Engineer: The target is Copper resistance protein C from Halomonadaceae: MLRKSFTALALTLVAPLAFAHASLTSSQPADGAELATAPTELVFDFSEGVETSLSQVTLEDEAGQAIEIGALTADASGTHRYRVELPELAPGQYSVEVKVTSVDTHRIEDSLEFTVQPD

The starting nanobody, numbered sequentially: DVQLVESGGGLVQPGGSLRLSCAASGRIPSIRPRGWFRQAPGKAREFVVAIKRDEILDDAVSLEGRFTISRDNAKNTVYLQINSLRPEDTAVYYCASFRRRGSGLPSPGGDIDYWGQGTLVTVSS

Co-folded model of the target and the binder:
Amino acid sequence: MLRKSFTALALTLVAPLAFAHASLTSSQPADGAELATAPTELVFDFSEGVETSLSQVTLEDEAGQAIEIGALTADASGTHRYRVELPELAPGQYSVEVKVTSVDTHRIEDSLEFTVQPD
Amino acid sequence: DVQLVESGGGLVQPGGSLRLSCAASGRIPSIRPRGWFRQAPGKAREFVVAIKRDEILDDAVSLEGRFTISRDNAKNTVYLQINSLRPEDTAVYYCASFRRRGSGLPSPGGDIDYWGQGTLVTVSS
């Protein structure tokens, strides 16, 4: 069966290239990650800089309950890299929504999920 | 992995109404849009409407407000209420769950995580 090969990697980025605007290029945790240890932060790389004061990151548990998290702040360890501090997370599934505004004033929406595995 | 199962299609007269259901066999996060595409005979599959959390993604001008999406989280199901049906609404209606990137309308060639098998809606002429 070819379905496993097509599902994992082929469609992570399907945008018309008629527009040059910001996008989320990577995240830690990566979308779909299954983690043995709860992360203490979210790290995002964007294709261009974002205005943190005009941007919003939200975290929900698997029941859809919002979890209080830190502000989006620049991270000098990478070009157009940003981070958010996390509280202690219990095992479970989590969803992250990213709504950012680039320095060019373009809006970007993206999302990812990850799982913290039980001990 | 997750399966989407549509139901509620059928034959209706013009001006009639149908309610389509799409049940998911597993969890889909509330921030992943779930919704509906349709494919009329001889035409490309096109986006109809979706819901993400409480935000509705639609092209209200093209649908003229005749299509209403809703969900029941306890049943892990999304619904499409189709009112004032016209012969041009005849199509196979597909449920989908997908990832939204950017701000444009979804397309069938986009980041679709799961497709349903489709349910046929026929509006008699």

Analyst: Every structure and binding change here is a computed prediction, with no laboratory measurement behind it.

Engineer: The binder's Ser103, in CDR3, has no steady target contact. Is Ser103 to His an upgrade?

Analyst: No, it's predicted to be a sideways move. Histidine rests against the target's Arg107 without evident benefit. The starting design remains the template, our best so far.

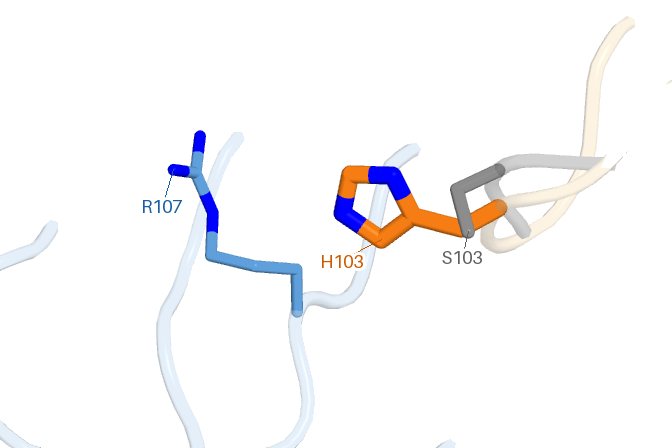
Ser103 to His beside the target's Arg107, with the old side chain gray, the new one orange and target residues blue. Only one of the repeated predictions is pictured each time, with dashes for its possible hydrogen bonds; a bond that most other predictions lack is treated as absent in the text.

Engineer: Arg27 in CDR1 hydrogen-bonds to the target's Gln93 and Glu62 backbone, while Arg101 in CDR3 salt-bridges its Asp110. Would a variant with Arg27 to Tyr and Arg101 to Met be preferred?

Analyst: No, the template is predicted to bind better. The variant finds no reliable binding position. Losing positive charge against an acidic surface may explain it, though neither replacement can be blamed individually.

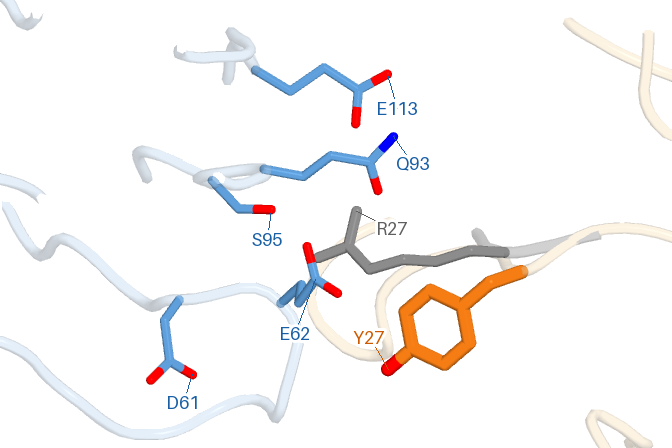
Arg27 to Tyr, laid onto the template's pose, near the target's Glu62 and Gln93.

Engineer: Arg53 in CDR2 forms salt bridges with the target's Glu60 and Glu97. How does Arg53 to Gly alter the interaction?

Analyst: The modelled interaction is diminished, and the placement becomes uncertain. Glycine cannot reach those glutamates, which suggests the bridges help anchor the binder. Arg53 stays.

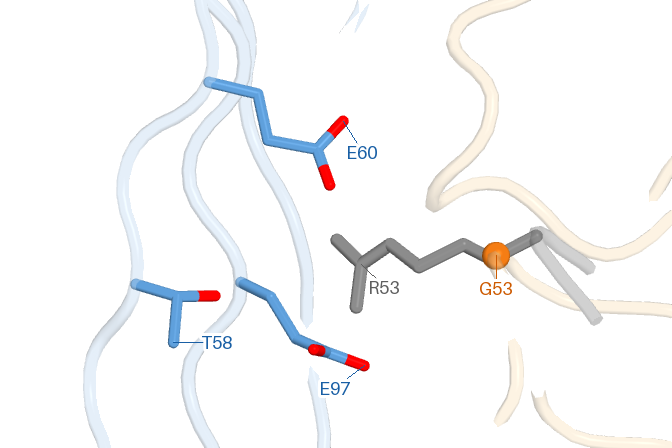
Arg53 to Gly near the target's Glu60 and Glu97.

Engineer: Gly110 in CDR3 makes no lasting contact. If we swap in Gly110 to Glu, does the binder hold on differently?

Analyst: Not really; the predicted hold is as before. Glutamate doesn't engage the target either, so we keep glycine.

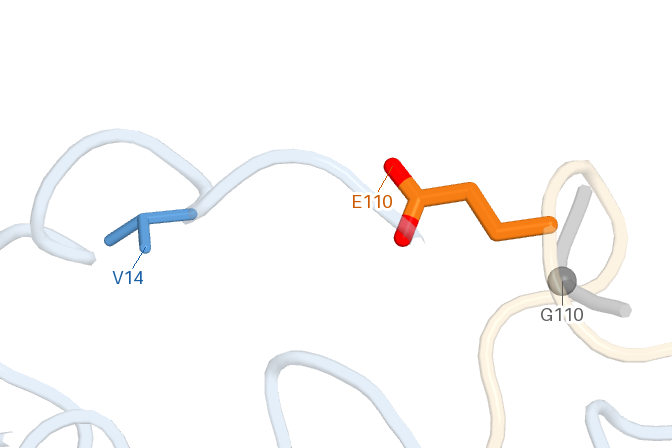
Gly110 to Glu, with the target's Val14.

Engineer: Pro33 in CDR1 has no stable contact, and Arg100 in CDR3 only grazes the target's Glu109 and Asp110. Is Pro33 to Trp with Arg100 to Leu an upgrade?

Analyst: Yes, a large predicted upgrade, and the new template. Both new side chains pack against Glu109, and tryptophan also hydrogen-bonds to it. The binder's Arg101 gains a hydrogen bond to the target's Ser111 backbone, while its Arg32 lets go of Ser111 and its Ile31 leaves Glu97. Enclosing Glu109, whose carbon stem offers nonpolar surface, probably helps, but the credit belongs to the pair.

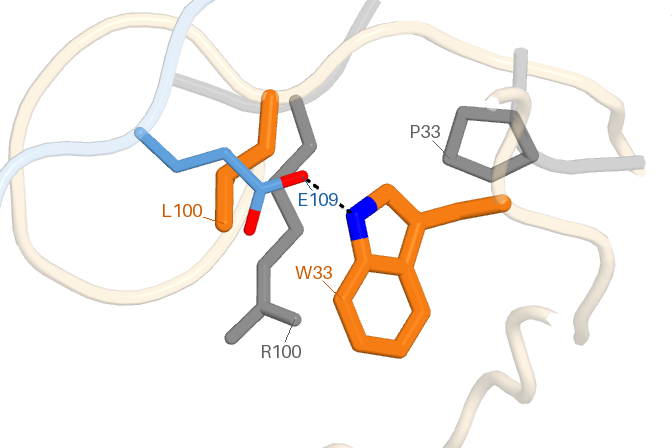
Pro33 to Trp and Arg100 to Leu around the target's Glu109.

Engineer: Gly102 in CDR3 makes a backbone-to-backbone hydrogen bond with the target's Glu109. Would Gly102 to His be preferred?

Analyst: No, the template is expected to bind far better. Histidine merely brushes Glu109, and the backbone bond disappears. The binder's Leu100 also loses Glu109 and Arg101 loses Ser111, although Ile31 and Arg32 pick up Ser111. A bulky side chain likely disturbs the close backbone approach.

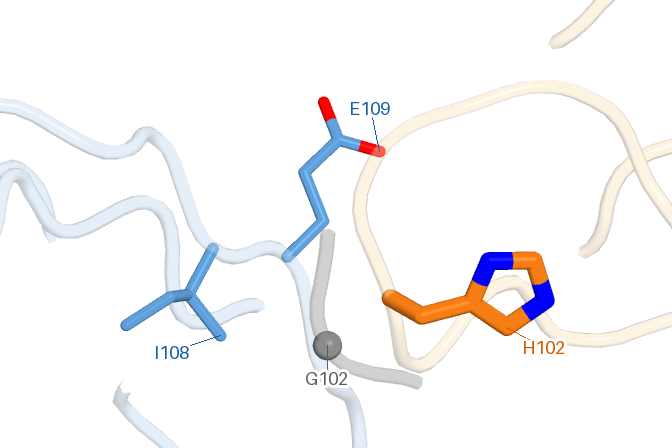
Gly102 to His near the target's Ile108 and Glu109.

Engineer: Ile31 in CDR1 packs against the target's Ser95. What does Ile31 to Leu do to the interaction?

Analyst: It leaves predicted binding essentially unaltered. Leucine touches the target's Glu60 and Glu97 as well as Ser95, but the binder's Arg53 loses its bridge to Glu97. These effects may cancel, and isoleucine stays.

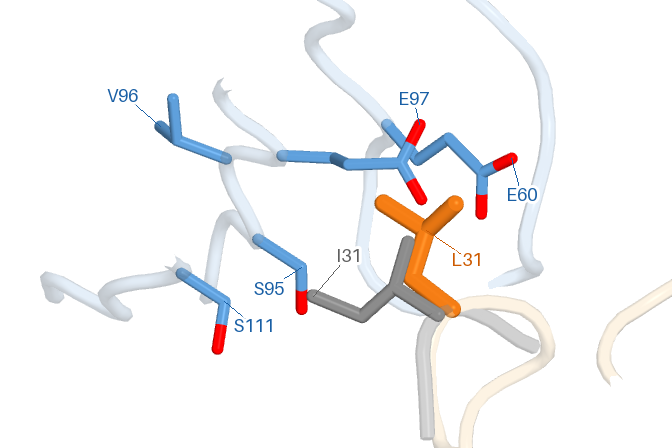
Ile31 to Leu near the target's Glu60, Ser95 and Glu97.

Engineer: Take Gly102 again, with its backbone bond to the target's Glu109. Does Gly102 to Tyr change the hold?

Analyst: Yes, the computed hold is far weaker, with no dependable pose. As with histidine, there seems to be no room for a ring, so glycine stays.

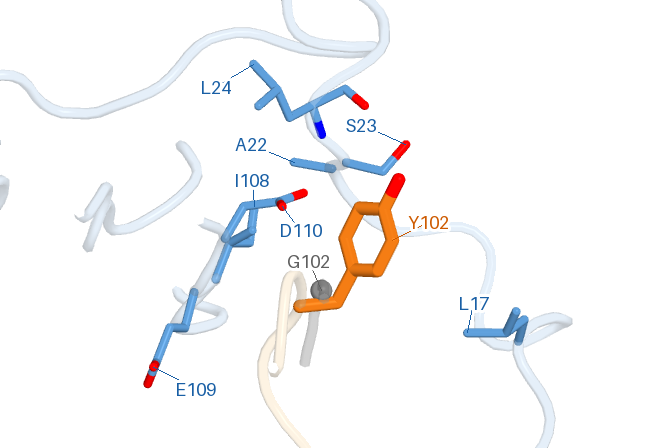
Gly102 to Tyr, laid onto the template's pose, near the target's Ile108, Glu109 and Asp110.

Engineer: Leu105 in CDR3 has no consistent target contact. Is Leu105 to Lys an upgrade?

Analyst: No, the prediction is a sideways move. Lysine finds no partner, and the template stands.

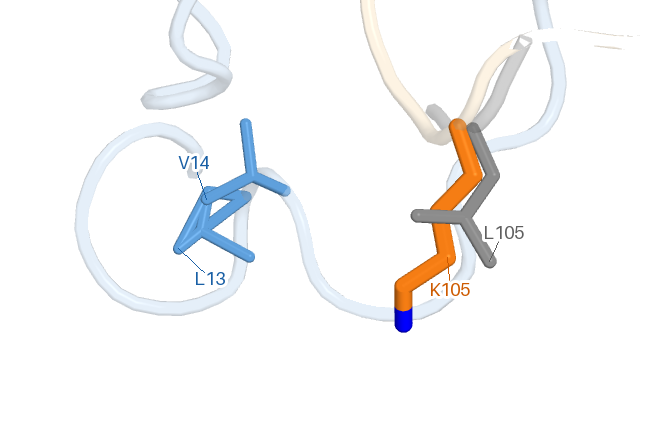
Leu105 to Lys, with the target's Leu13 and Val14.

Engineer: Arg32 in CDR1 now salt-bridges the target's Glu113. Would Arg32 to Tyr be preferred?

Analyst: Yes, it's predicted to bind better and becomes the template. Tyrosine both hydrogen-bonds to Glu113 and packs against it, while the binder's Ile31 gains packing with the target's Ser111 and Glu113. That closer fit apparently outweighs the lost charge pair.

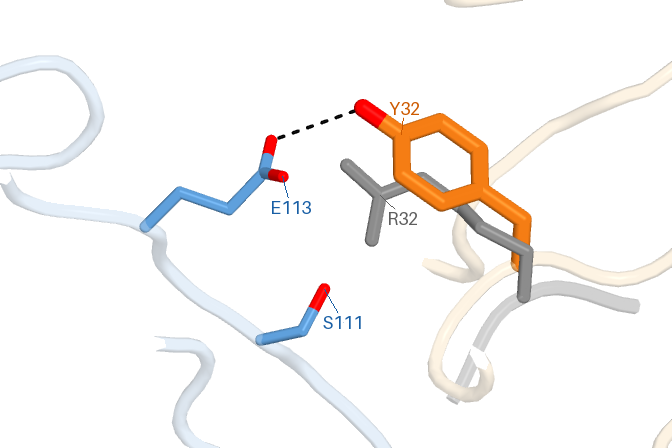
Arg32 to Tyr beside the target's Ser111 and Glu113.

Engineer: Leu105 still has no steady partner. How does Leu105 to Arg alter the interaction?

Analyst: The modelled interaction is about the same, so leucine stays. Arginine, like lysine, makes no lasting contact. Positive charge seems to help only where it reaches a partner.

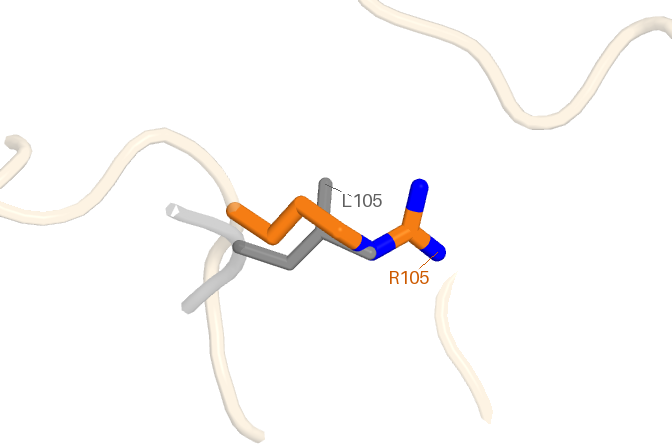
Leu105 to Arg, with no target residue near enough to draw.

Engineer: The binder's Trp33 and Leu100 both pack against the target's Glu109, with Trp33 also hydrogen-bonding to it. If we swap in Trp33 to Gly and Leu100 to Ser, is the hold different?

Analyst: Yes, it's predicted to lose much of its hold, so the template stands. Glycine makes no steady contact, though serine touches Glu109 and Asp110 and hydrogen-bonds to Ser111. The binder's Arg99 gains packing with Ser111, but Ile31 loses Ser111 and Glu113, and Glu55 loses its bridge to the target's Lys99. The new contacts probably cannot replace the bulk around Glu109, though the replacements' separate effects are unknown.

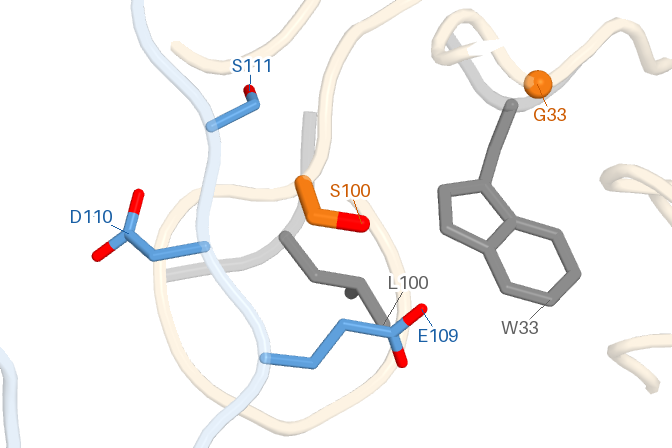
Trp33 to Gly and Leu100 to Ser near the target's Glu109, Asp110 and Ser111.

Engineer: With Leu100 lying against the target's Glu109, is Leu100 to Ile an upgrade?

Analyst: Yes, it's a predicted upgrade and becomes the template. Isoleucine packs against the same residue, so the contacts don't explain the gain. Its branching nearer the backbone might steady the loop.

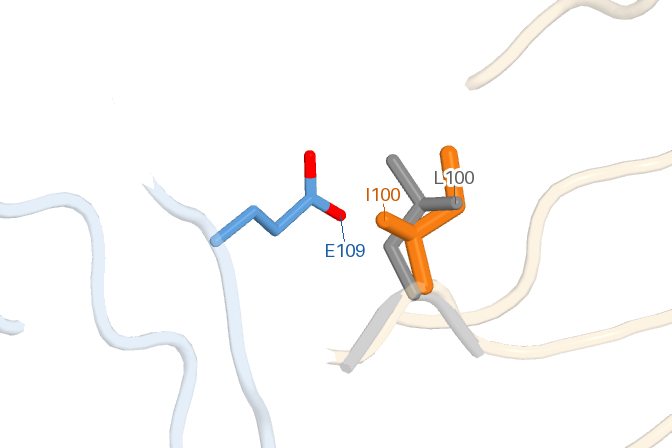
Leu100 to Ile beside the target's Glu109.

Engineer: The binder's Tyr32 packs against and hydrogen-bonds to the target's Glu113. Would Tyr32 to His be preferred?

Analyst: No, the template is expected to bind better. Histidine keeps the hydrogen bond but loses the packing, and the binder's Ile31 parts from Ser111 and Glu113. As arginine also suggests, a polar link alone seems less useful than tyrosine's fit.

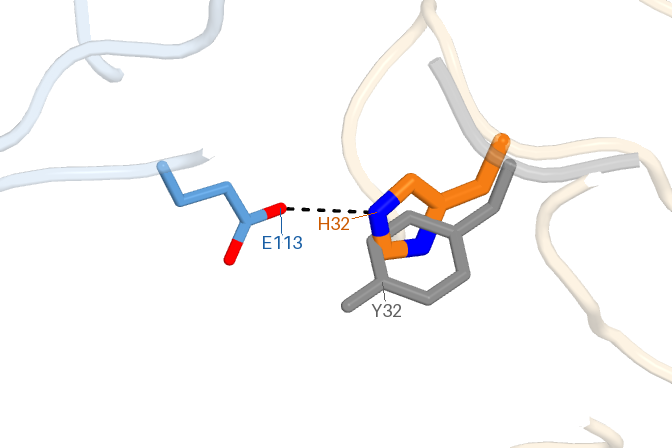
Tyr32 to His beside the target's Glu113.

Engineer: The binder's Arg101 salt-bridges the target's Asp31 and Asp110, packs against Asp110 and hydrogen-bonds to the Ser111 backbone. What does Arg101 to Lys do?

Analyst: Predicted binding is about the same, so arginine stays. Lysine retains only the Asp110 contacts, while the binder's Arg99 gains a bridge to the target's Glu113, perhaps compensating.

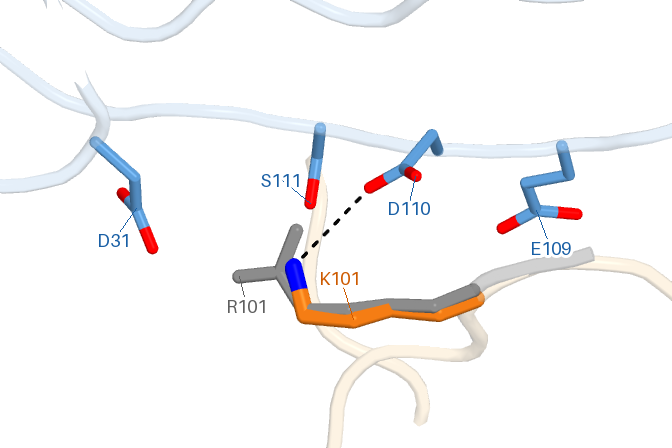
Arg101 to Lys near the target's Asp31, Asp110 and Ser111.

Engineer: Which design is best overall?

Analyst: The one carrying Arg32 to Tyr, Pro33 to Trp and Arg100 to Ile. It's predicted to bind far better than the start, with moderate confidence in the interface: DVQLVESGGGLVQPGGSLRLSCAASGRIPSIYWRGWFRQAPGKAREFVVAIKRDEILDDAVSLEGRFTISRDNAKNTVYLQINSLRPEDTAVYYCASFRIRGSGLPSPGGDIDYWGQGTLVTVSS

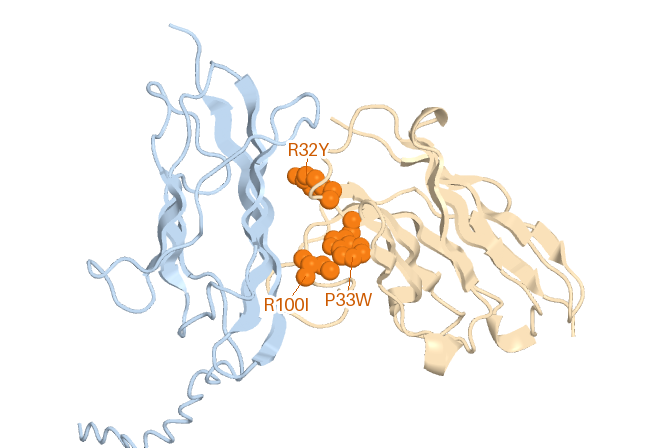
The final complex, target pale blue and binder pale orange, with side chains that differ from the start as orange spheres.

Engineer: What does this target want from a binder?

Analyst: The predictions favor close packing along its acidic strands, supported by well-placed positive charges. Around the target's Glu109, they favor the binder's bulky Trp33 together with branched, nonpolar Ile100, and Gly102 for backbone pairing. At the target's Glu113, they favor Tyr32, which both packs and hydrogen-bonds, with aliphatic Ile31 alongside.

For charge, they favor the binder's Arg53 facing the target's Glu60 and Glu97, and arginine or lysine at binder position 101 facing Asp110. The binder's Lys52 and Arg99 also form salt bridges, but are never varied.

They argue against rings at binder position 102, histidine at 32, glycine at 53, shrinking 33 and 100 together, and removing the charges at 27 and 101 together. The replacements tried at 103, 105 and 110 bring no predicted gain.